# Mutational analysis of an antibody Fv against a Bacillota carbohydrate-binding protein

The target is a carbohydrate-binding protein from Bacillota, or possibly one domain of it. The modeled site is a surface of strands and adjoining loops that mixes aromatic and charged side chains.

Target sequence: MTDLPFAEGDYQHGPDSGIRVSPVPVTKGEELEIKYNGLLAQSGADAVFLHYGFGPGNWRGVREVPMRKTDDGQWTARVYADGSGRFSFCFRDSLYNWDNNSGKNWSYLIHGSDERQH

Starting Fv: VH: QVQLVQSGAEVKKPGASVKVSCKASGYTFTNHNINWMRQAPGQGLEWMGWIFPYDALTKYADKFQGRVTFTLDTSISTAYMELSRLRSDDTAVYYCAREEYYYGGFGYWGQGTLVTVSS VL: DVVMTQSPLSLPVTLGQPASISCRSSQSLLNPNGNTMLHWYLQKPGQSPQLLIYKVSDRASGVPDRFSGSGSGTDFTLKISRVEAEDVGVYYCMQQFKYPLTFGQGTKLEIK

Modelled complex:
Amino acid sequence: MTDLPFAEGDYQHGPDSGIRVSPVPVTKGEELEIKYNGLLAQSGADAVFLHYGFGPGNWRGVREVPMRKTDDGQWTARVYADGSGRFSFCFRDSLYNWDNNSGKNWSYLIHGSDERQH
Amino acid sequence: QVQLVQSGAEVKKPGASVKVSCKASGYTFTNHNINWMRQAPGQGLEWMGWIFPYDALTKYADKFQGRVTFTLDTSISTAYMELSRLRSDDTAVYYCAREEYYYGGFGYWGQGTLVTVSS
Amino acid sequence: DVVMTQSPLSLPVTLGQPASISCRSSQSLLNPNGNTMLHWYLQKPGQSPQLLIYKVSDRASGVPDRFSGSGSGTDFTLKISRVEAEDVGVYYCMQQFKYPLTFGQGTKLEIK
Repeated sequence: MTDLPFAEGDYQHGPDSGIRVSPVPVTKGEELEIKYNGLLAQSGADAVFLHYGFGPGNWRGVREVPMRKTDDGQWTARVYADGSGRFSFCFRDSLYNWDNNSGKNWSYLIHGSDERQH
Repeated sequence: QVQLVQSGAEVKKPGASVKVSCKASGYTFTNHNINWMRQAPGQGLEWMGWIFPYDALTKYADKFQGRVTFTLDTSISTAYMELSRLRSDDTAVYYCAREEYYYGGFGYWGQGTLVTVSS
Repeated sequence: DVVMTQSPLSLPVTLGQPASISCRSSQSLLNPNGNTMLHWYLQKPGQSPQLLIYKVSDRASGVPDRFSGSGSGTDFTLKISRVEAEDVGVYYCMQQFKYPLTFGQGTKLEIK
């Protein structure tokens, strides 16, 4: 278990939780747009960072990128699905307030990934 | 081995500007905020702001807004702090520090740069 | 601004004795996710500050286990179980909860 402030999981979120990923299904090597209008945005964060990696389990290749606030008040980032397994992510502001989907995070299966077979 | 190496001491007159450099090595420069602090002689530490080298996003402490500018040269993994309209009470040691992105806090500090402002 | 108040400001200690430094914030530092971004630094004579403790109680890499941090809300404590000569310097607490980031005034630890 990492000492990160979130718990990893395979759980797919249900109804609108304030995030969108485009395009879906997620395809390996393609650019994704992540839109965010969740807890940190609604709390008036002055900066939001996308914290992402490749799951399931302990995330591989963890990176953070700053998000850009759009004209409609949402936050957006563009990143590449350049790993295998699941594209897994959560958000933080510049003061380490995390929105990790109540510990579940968010993730999408990466199609066309290297097989992760036993 | 993460290192932050700062430029040498400077002596300035009131009204001038100073530009302090902070060269980073041993890590991916674009992954961490660089924070700037100062410490007046015999005094405590004061936070001035940060820059995020990925896209040069900045946050300035309100006290320095309008007088301080943070810049980068990512080709040489270097951050800069420029303070303008210097006053005698700007005499201090100026530090850069790398912010730890999982835990926060300032895990690595430059050696400090003394800036003396005297008429 | 969040005001960080340290006590004592000067701490003479006999070698081998324990030491305790208090840091209080003018408002609670508890994050919505249950974390508390309160850090401790040591500035040894003639050196840059170095991180000792992050997030109240976690020791930075290479910090001896005689250093411990505790506290919550507005009241925080750094303890040294047995002071050694290398522990001399000025100790600062810092909050990373609200901008501007602010430090305590410092506690100068000296061997008497």

All structures and outcomes here are computed rather than measured, so every binding effect is a prediction. Binder residues carry HC (heavy chain) or LC (light chain), and unprefixed residues belong to the target. Numbering is sequential along each chain and follows no antibody scheme.

In the starting design, CDR-H2 rests on F49, V65 and P66, with HC K59 forming a salt bridge to D46. CDR-H3 reaches H51, E64 and Y96, while the light chain meets S94, L95 and Y96.

## HC N31D + HC N33L

Taken as a pair, HC N31D + HC N33L appears to favor binding in the model. Neither CDR-H1 position holds a steady target contact before or after. Elsewhere, LC N31 and LC N33 gain hydrogen bonds to the backbones of Y96 and W98, respectively, and HC D55 leaves P66. The benefit may be indirect and cannot be assigned to either mutation. Both enter the running best.

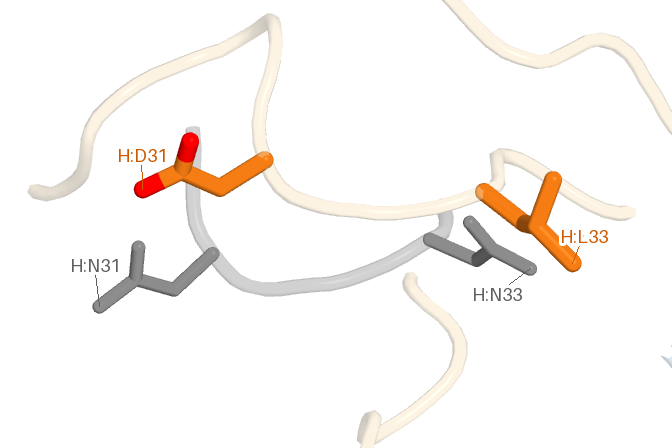
HC N31D + HC N33L, with no target residue near enough to draw; close-ups show old side chains in gray, new ones in orange and target residues in blue. The close-ups each come from a single predicted structure, whose polar contacts are dashed; the text follows the consensus of the predictions, so the two can differ.

## HC Y54L

Variant HC Y54L, assessed against the target, gives a predicted gain in affinity. The CDR-H2 tyrosine lies against P66, whereas leucine reaches both P66 and R68. HC L57 gains contact with D46, although HC F52 leaves F49 and LC N33 loses its W98 hydrogen bond. A compact aliphatic side chain may fit this strand better than a ring. The leucine is kept.

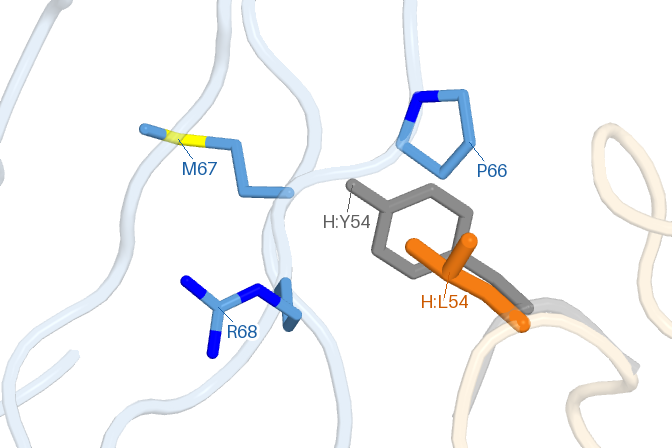
HC Y54L beside P66, M67 and R68, with the old binder laid onto the new pose.

## HC L54D + HC E99I

In silico, HC L54D + HC E99I should sharply lower affinity. Beforehand, HC L54 covers P66 and R68, and HC E99 in CDR-H3 hydrogen-bonds to Y96. The variant cannot be placed reliably on the target, so its contacts are unknown. Aspartate puts charge where leucine offered nonpolar surface, and isoleucine cannot make the side-chain hydrogen bond; either could be responsible. Both are discarded.

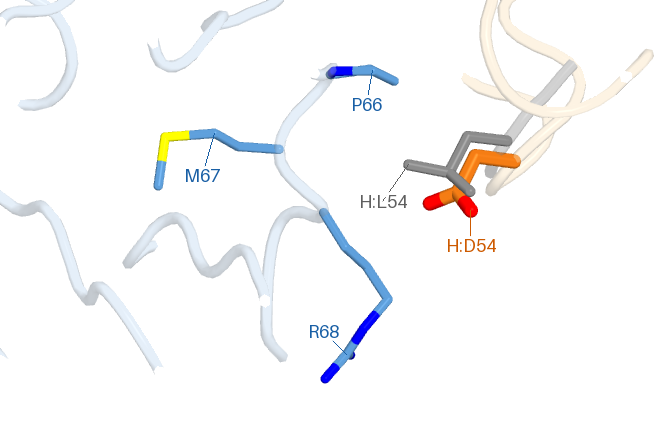
HC L54D near P66, M67 and R68, with the variant laid onto the earlier design's pose.

## HC D55N + LC Y99F

It seems that HC D55N + LC Y99F, when placed in the running best, is strongly unfavorable to predicted binding. HC D55 in CDR-H2 only grazes K69, while LC Y99 in CDR-L3 hydrogen-bonds to S94 and leans on L95. No dependable complex emerges for the variant. Loss of the tyrosine hydroxyl is a plausible cause, but loss of the aspartate's charge cannot be excluded. Neither mutation is kept.

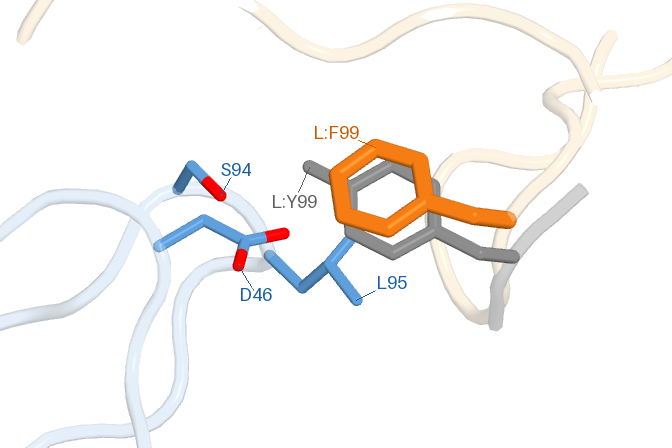
LC Y99F with D46, S94 and L95.

## HC L57R

Taken on its own, HC L57R appears to favor modeled binding. Leucine at this CDR-H2 position simply touches D46. Arginine hydrogen-bonds to the D46 backbone and lies against W75, and the contacts of HC F52 with F49 and LC N33 with the W98 backbone return. A long, positive side chain probably suits this pairing of an acidic residue and an aromatic ring. The arginine is carried forward.

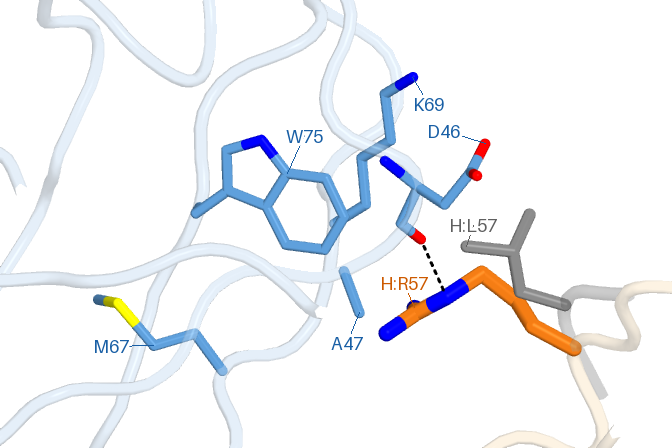
HC L57R with D46, M67 and W75.

## HC R57M + LC N35M

Variant HC R57M + LC N35M shows a large computed loss in affinity. HC M57 touches D46 but gives up the backbone hydrogen bond and W75. In CDR-L1, LC M35 settles on W98, where asparagine only brushed Y96 and W98, and LC N33 loses its W98 hydrogen bond. HC Y102 shifts from W98 toward V62, R63 and E64. The new contacts evidently fail to compensate, though the two mutations' effects cannot be separated. The running best stands.

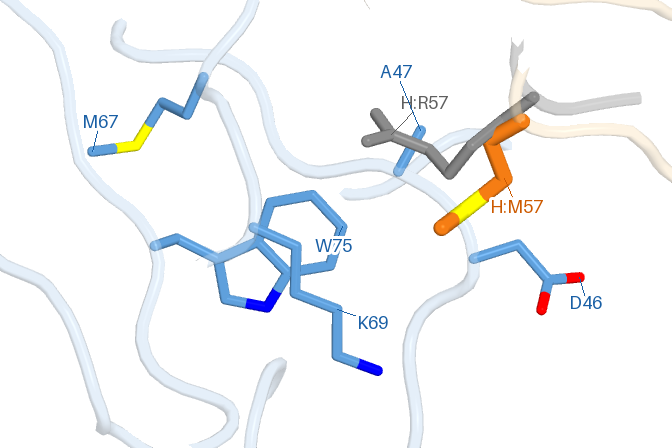
HC R57M with D46, M67 and W75.

## HC Y101L

In silico, HC Y101L should raise affinity for the target. Both side chains at this CDR-H3 position sit against F49 and E64. The differences lie elsewhere: HC K59 gains packing with D46, and HC Y102 trades W98 for V62 and R63. The smaller leucine may let its surroundings settle while covering the same patch. It joins the running best.

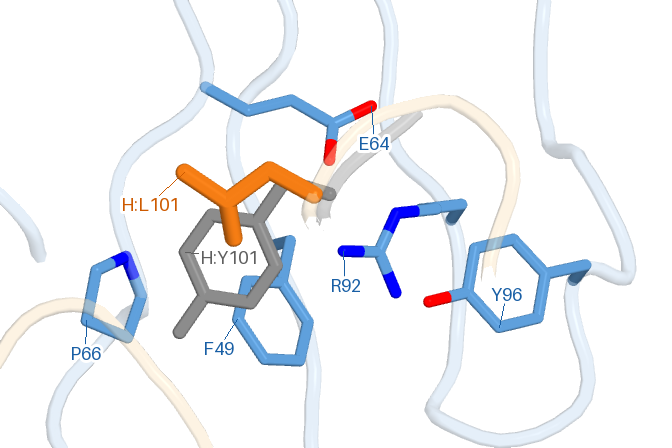
HC Y101L with F49, E64 and P66.

## HC Y103P

HC Y103P, placed in the running best, seems inconsequential for predicted binding. Tyrosine and proline both just skim Y96. Within the same CDR-H3 loop, HC Y102 moves from V62 and R63 to Y96 and W98, and HC E99 loses its hydrogen bond to Y96. These changes may offset one another, and the proline is not adopted.

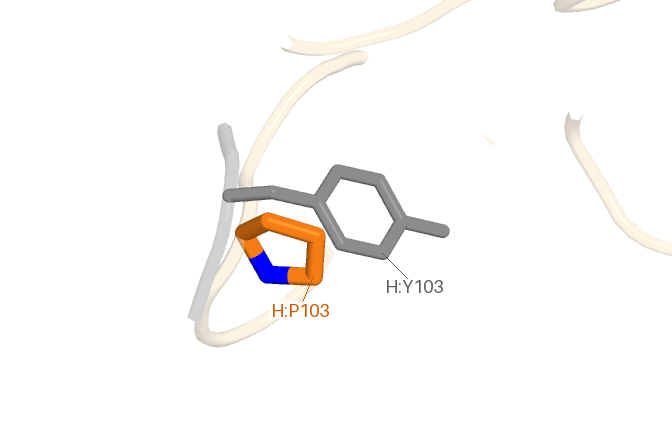
HC Y103P, with no target residue near enough to draw.

## LC N31H

By itself, LC N31H appears to strongly disfavor binding in the model. The CDR-L1 asparagine hydrogen-bonds to the Y96 backbone, whereas histidine bonds to and rests on N97. The heavy chain also loses packing, between HC K59 and D46, HC L101 and E64, and HC Y102 and R63. In this setting, the bulkier ring may displace the wider interface. Asparagine stays.

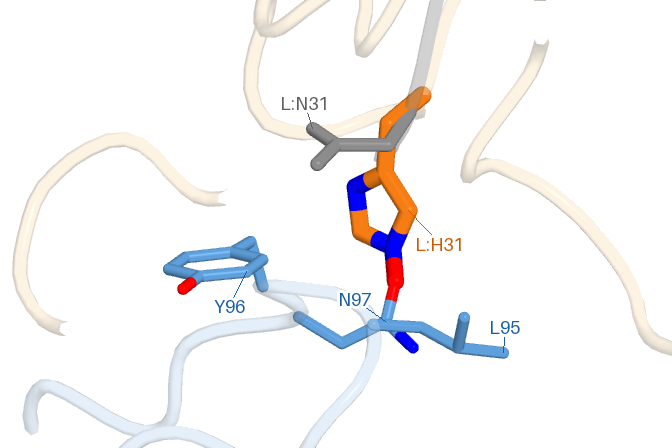
LC N31H with L95, Y96 and N97.

## LC N33M

Variant LC N33M shows essentially no change in predicted affinity. Methionine keeps this CDR-L1 position against W98 but lacks asparagine's hydrogen bond to that residue's backbone, and HC Y102 loses V62. Nonpolar contact with the indole may make up the difference. The mutation is not retained.

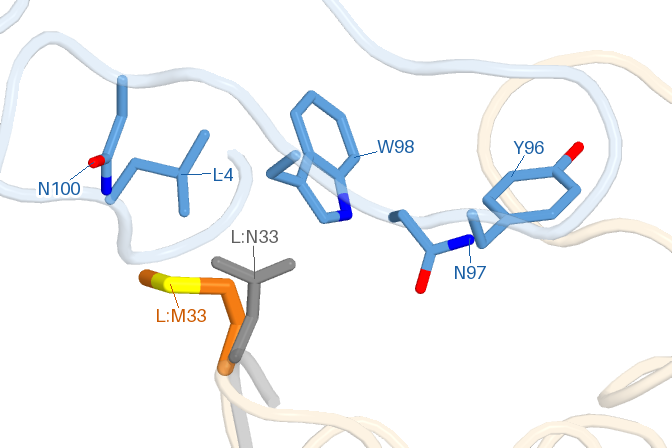
LC N33M with Y96, N97 and W98.

## HC F52L

In silico, HC F52L should increase affinity. Phenylalanine in CDR-H2 spans A47, F49 and P66; leucine keeps only P66, while HC W50 takes up A47. The contacts alone do not explain the gain, although a smaller side chain might relieve crowding. This variant becomes the running best.

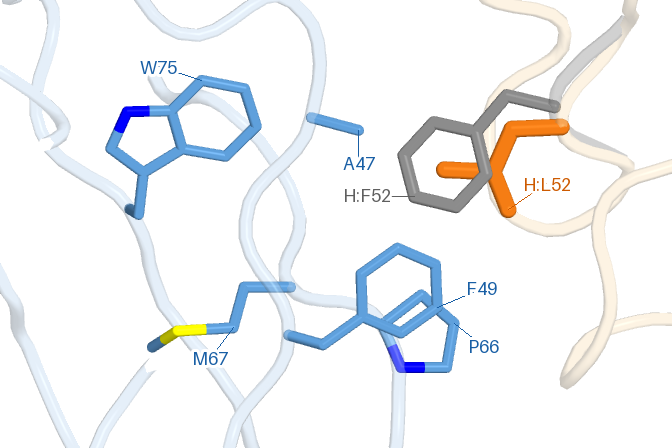
HC F52L with A47, F49 and P66.

## LC N31H + LC M37G

It seems that LC N31H + LC M37G has little consequence for predicted binding. Histidine replaces the Y96 backbone hydrogen bond with bonds to the L95 backbone and N97, while glycine removes the packing of LC M37 on Y96. Space freed within CDR-L1 may accommodate the histidine that fared so poorly alone, but the background now also includes HC F52L. Neither new mutation is kept.

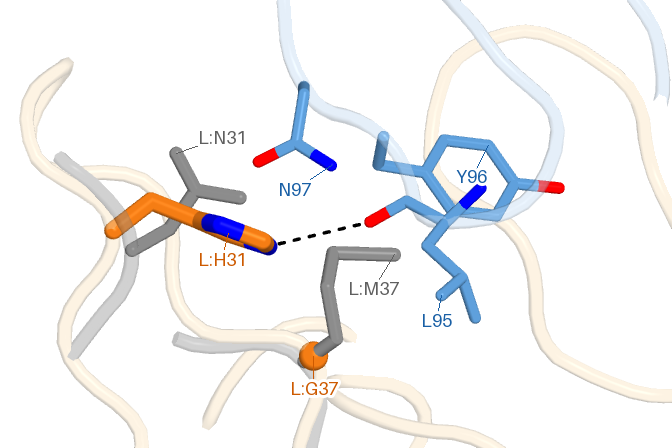
LC N31H + LC M37G with L95, Y96 and N97.

## LC F97I

Taken alone, LC F97I appears binding-neutral in the model. Either side chain makes only glancing contact with L95, suggesting that this CDR-L3 position is peripheral. HC R57 loses its hydrogen bond to the D46 backbone at no evident cost. Phenylalanine remains.

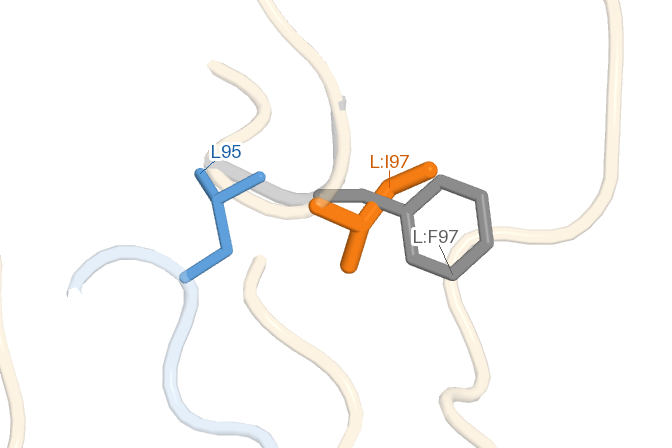
LC F97I beside L95.

## HC Y103P in the HC F52L background

Variant HC Y103P, assessed in the newer running best, again leaves computed affinity about level. Contact with Y96 stays marginal. HC Y102 swaps packing on R63 and E64 for Y96 and W98, and HC G104 loses its backbone hydrogen bond to Y96. Proline seems to redistribute the loop's contacts without net benefit and is left out.

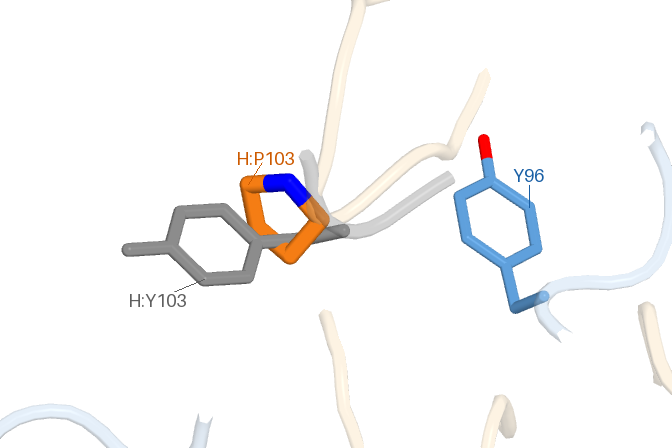
HC Y103P beside Y96.

## HC R57K

In silico, HC R57K should not appreciably alter affinity. Arginine here hydrogen-bonds to the backbones of D46 and M67 and touches W75, whereas lysine merely lies against D46. This tolerance suggests that positive charge near D46, which leucine and methionine lack, matters more than those particular bonds. Arginine is retained.

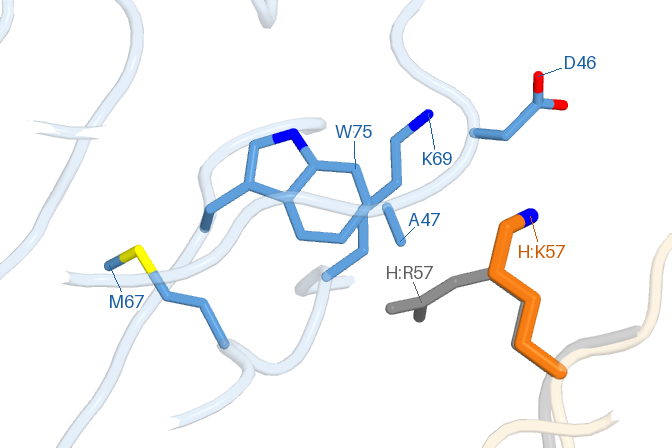
HC R57K with D46, M67 and W75.

## HC Y102Q

Placed in the running best, HC Y102Q seems immaterial to predicted binding. Glutamine loses R63 but preserves the packing on H51 and E64 and the backbone hydrogen bond to E64. The aromatic ring therefore looks dispensable at this CDR-H3 position. The running best is unchanged.

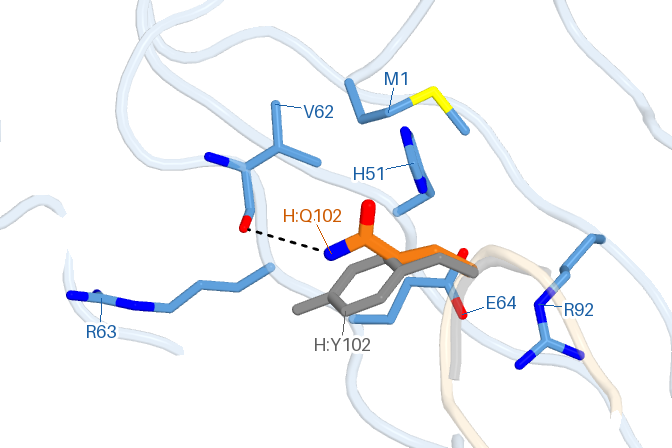
HC Y102Q with H51, R63 and E64.

## HC D55E

On its own, HC D55E appears neutral for modeled binding. Aspartate scarcely reaches M67, R68 and K69, while the longer glutamate rests on R68 and hydrogen-bonds to the K69 backbone. However, HC R57 now presses against K69, and repulsion between these positive charges may cancel the benefit. The mutation is not adopted.

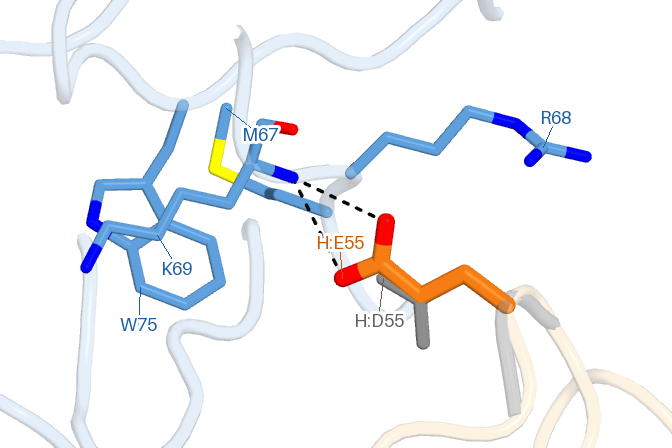
HC D55E with M67, R68 and K69.

## The resulting design and what the target favors

The best design overall is HC N31D + HC N33L + HC F52L + HC Y54L + HC L57R + HC Y101L. It is predicted to bind far better than the start, and its interface is modeled with confidence.

Final Fv: VH: QVQLVQSGAEVKKPGASVKVSCKASGYTFTDHLINWMRQAPGQGLEWMGWILPLDARTKYADKFQGRVTFTLDTSISTAYMELSRLRSDDTAVYYCAREELYYGGFGYWGQGTLVTVSS VL: DVVMTQSPLSLPVTLGQPASISCRSSQSLLNPNGNTMLHWYLQKPGQSPQLLIYKVSDRASGVPDRFSGSGSGTDFTLKISRVEAEDVGVYYCMQQFKYPLTFGQGTKLEIK

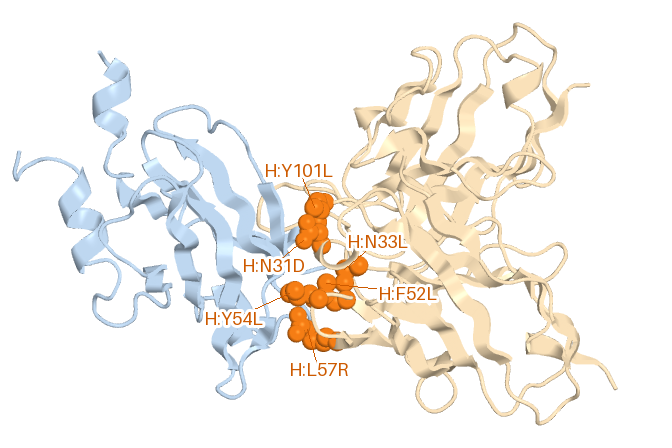
The whole final complex, with the target in pale blue, the binder in pale orange and side chains that differ from the start as orange spheres.

The predictions favor compact aliphatic side chains over F49 and P66. Leucine outperforms the original aromatic residue at HC positions 52, 54 and 101, and HC L33 also meets F49 in the final complex. Near D46 they favor positive charge, from arginine or lysine at HC position 57 alongside the HC K59 salt bridge.

Around S94, Y96 and W98, they favor keeping the polar network: the side chains of HC E99, LC N31 and LC Y99, supported by the backbones of HC E100 and HC G104. HC positions 102 and 103 and LC positions 33 and 97 tolerate the substitutions tried.

The models argue against histidine alone at LC position 31. They also disfavor HC L54D + HC E99I, HC D55N + LC Y99F and HC R57M + LC N35M, each of which removes a group that hydrogen-bonds to the target, although no single member of these pairs can be blamed.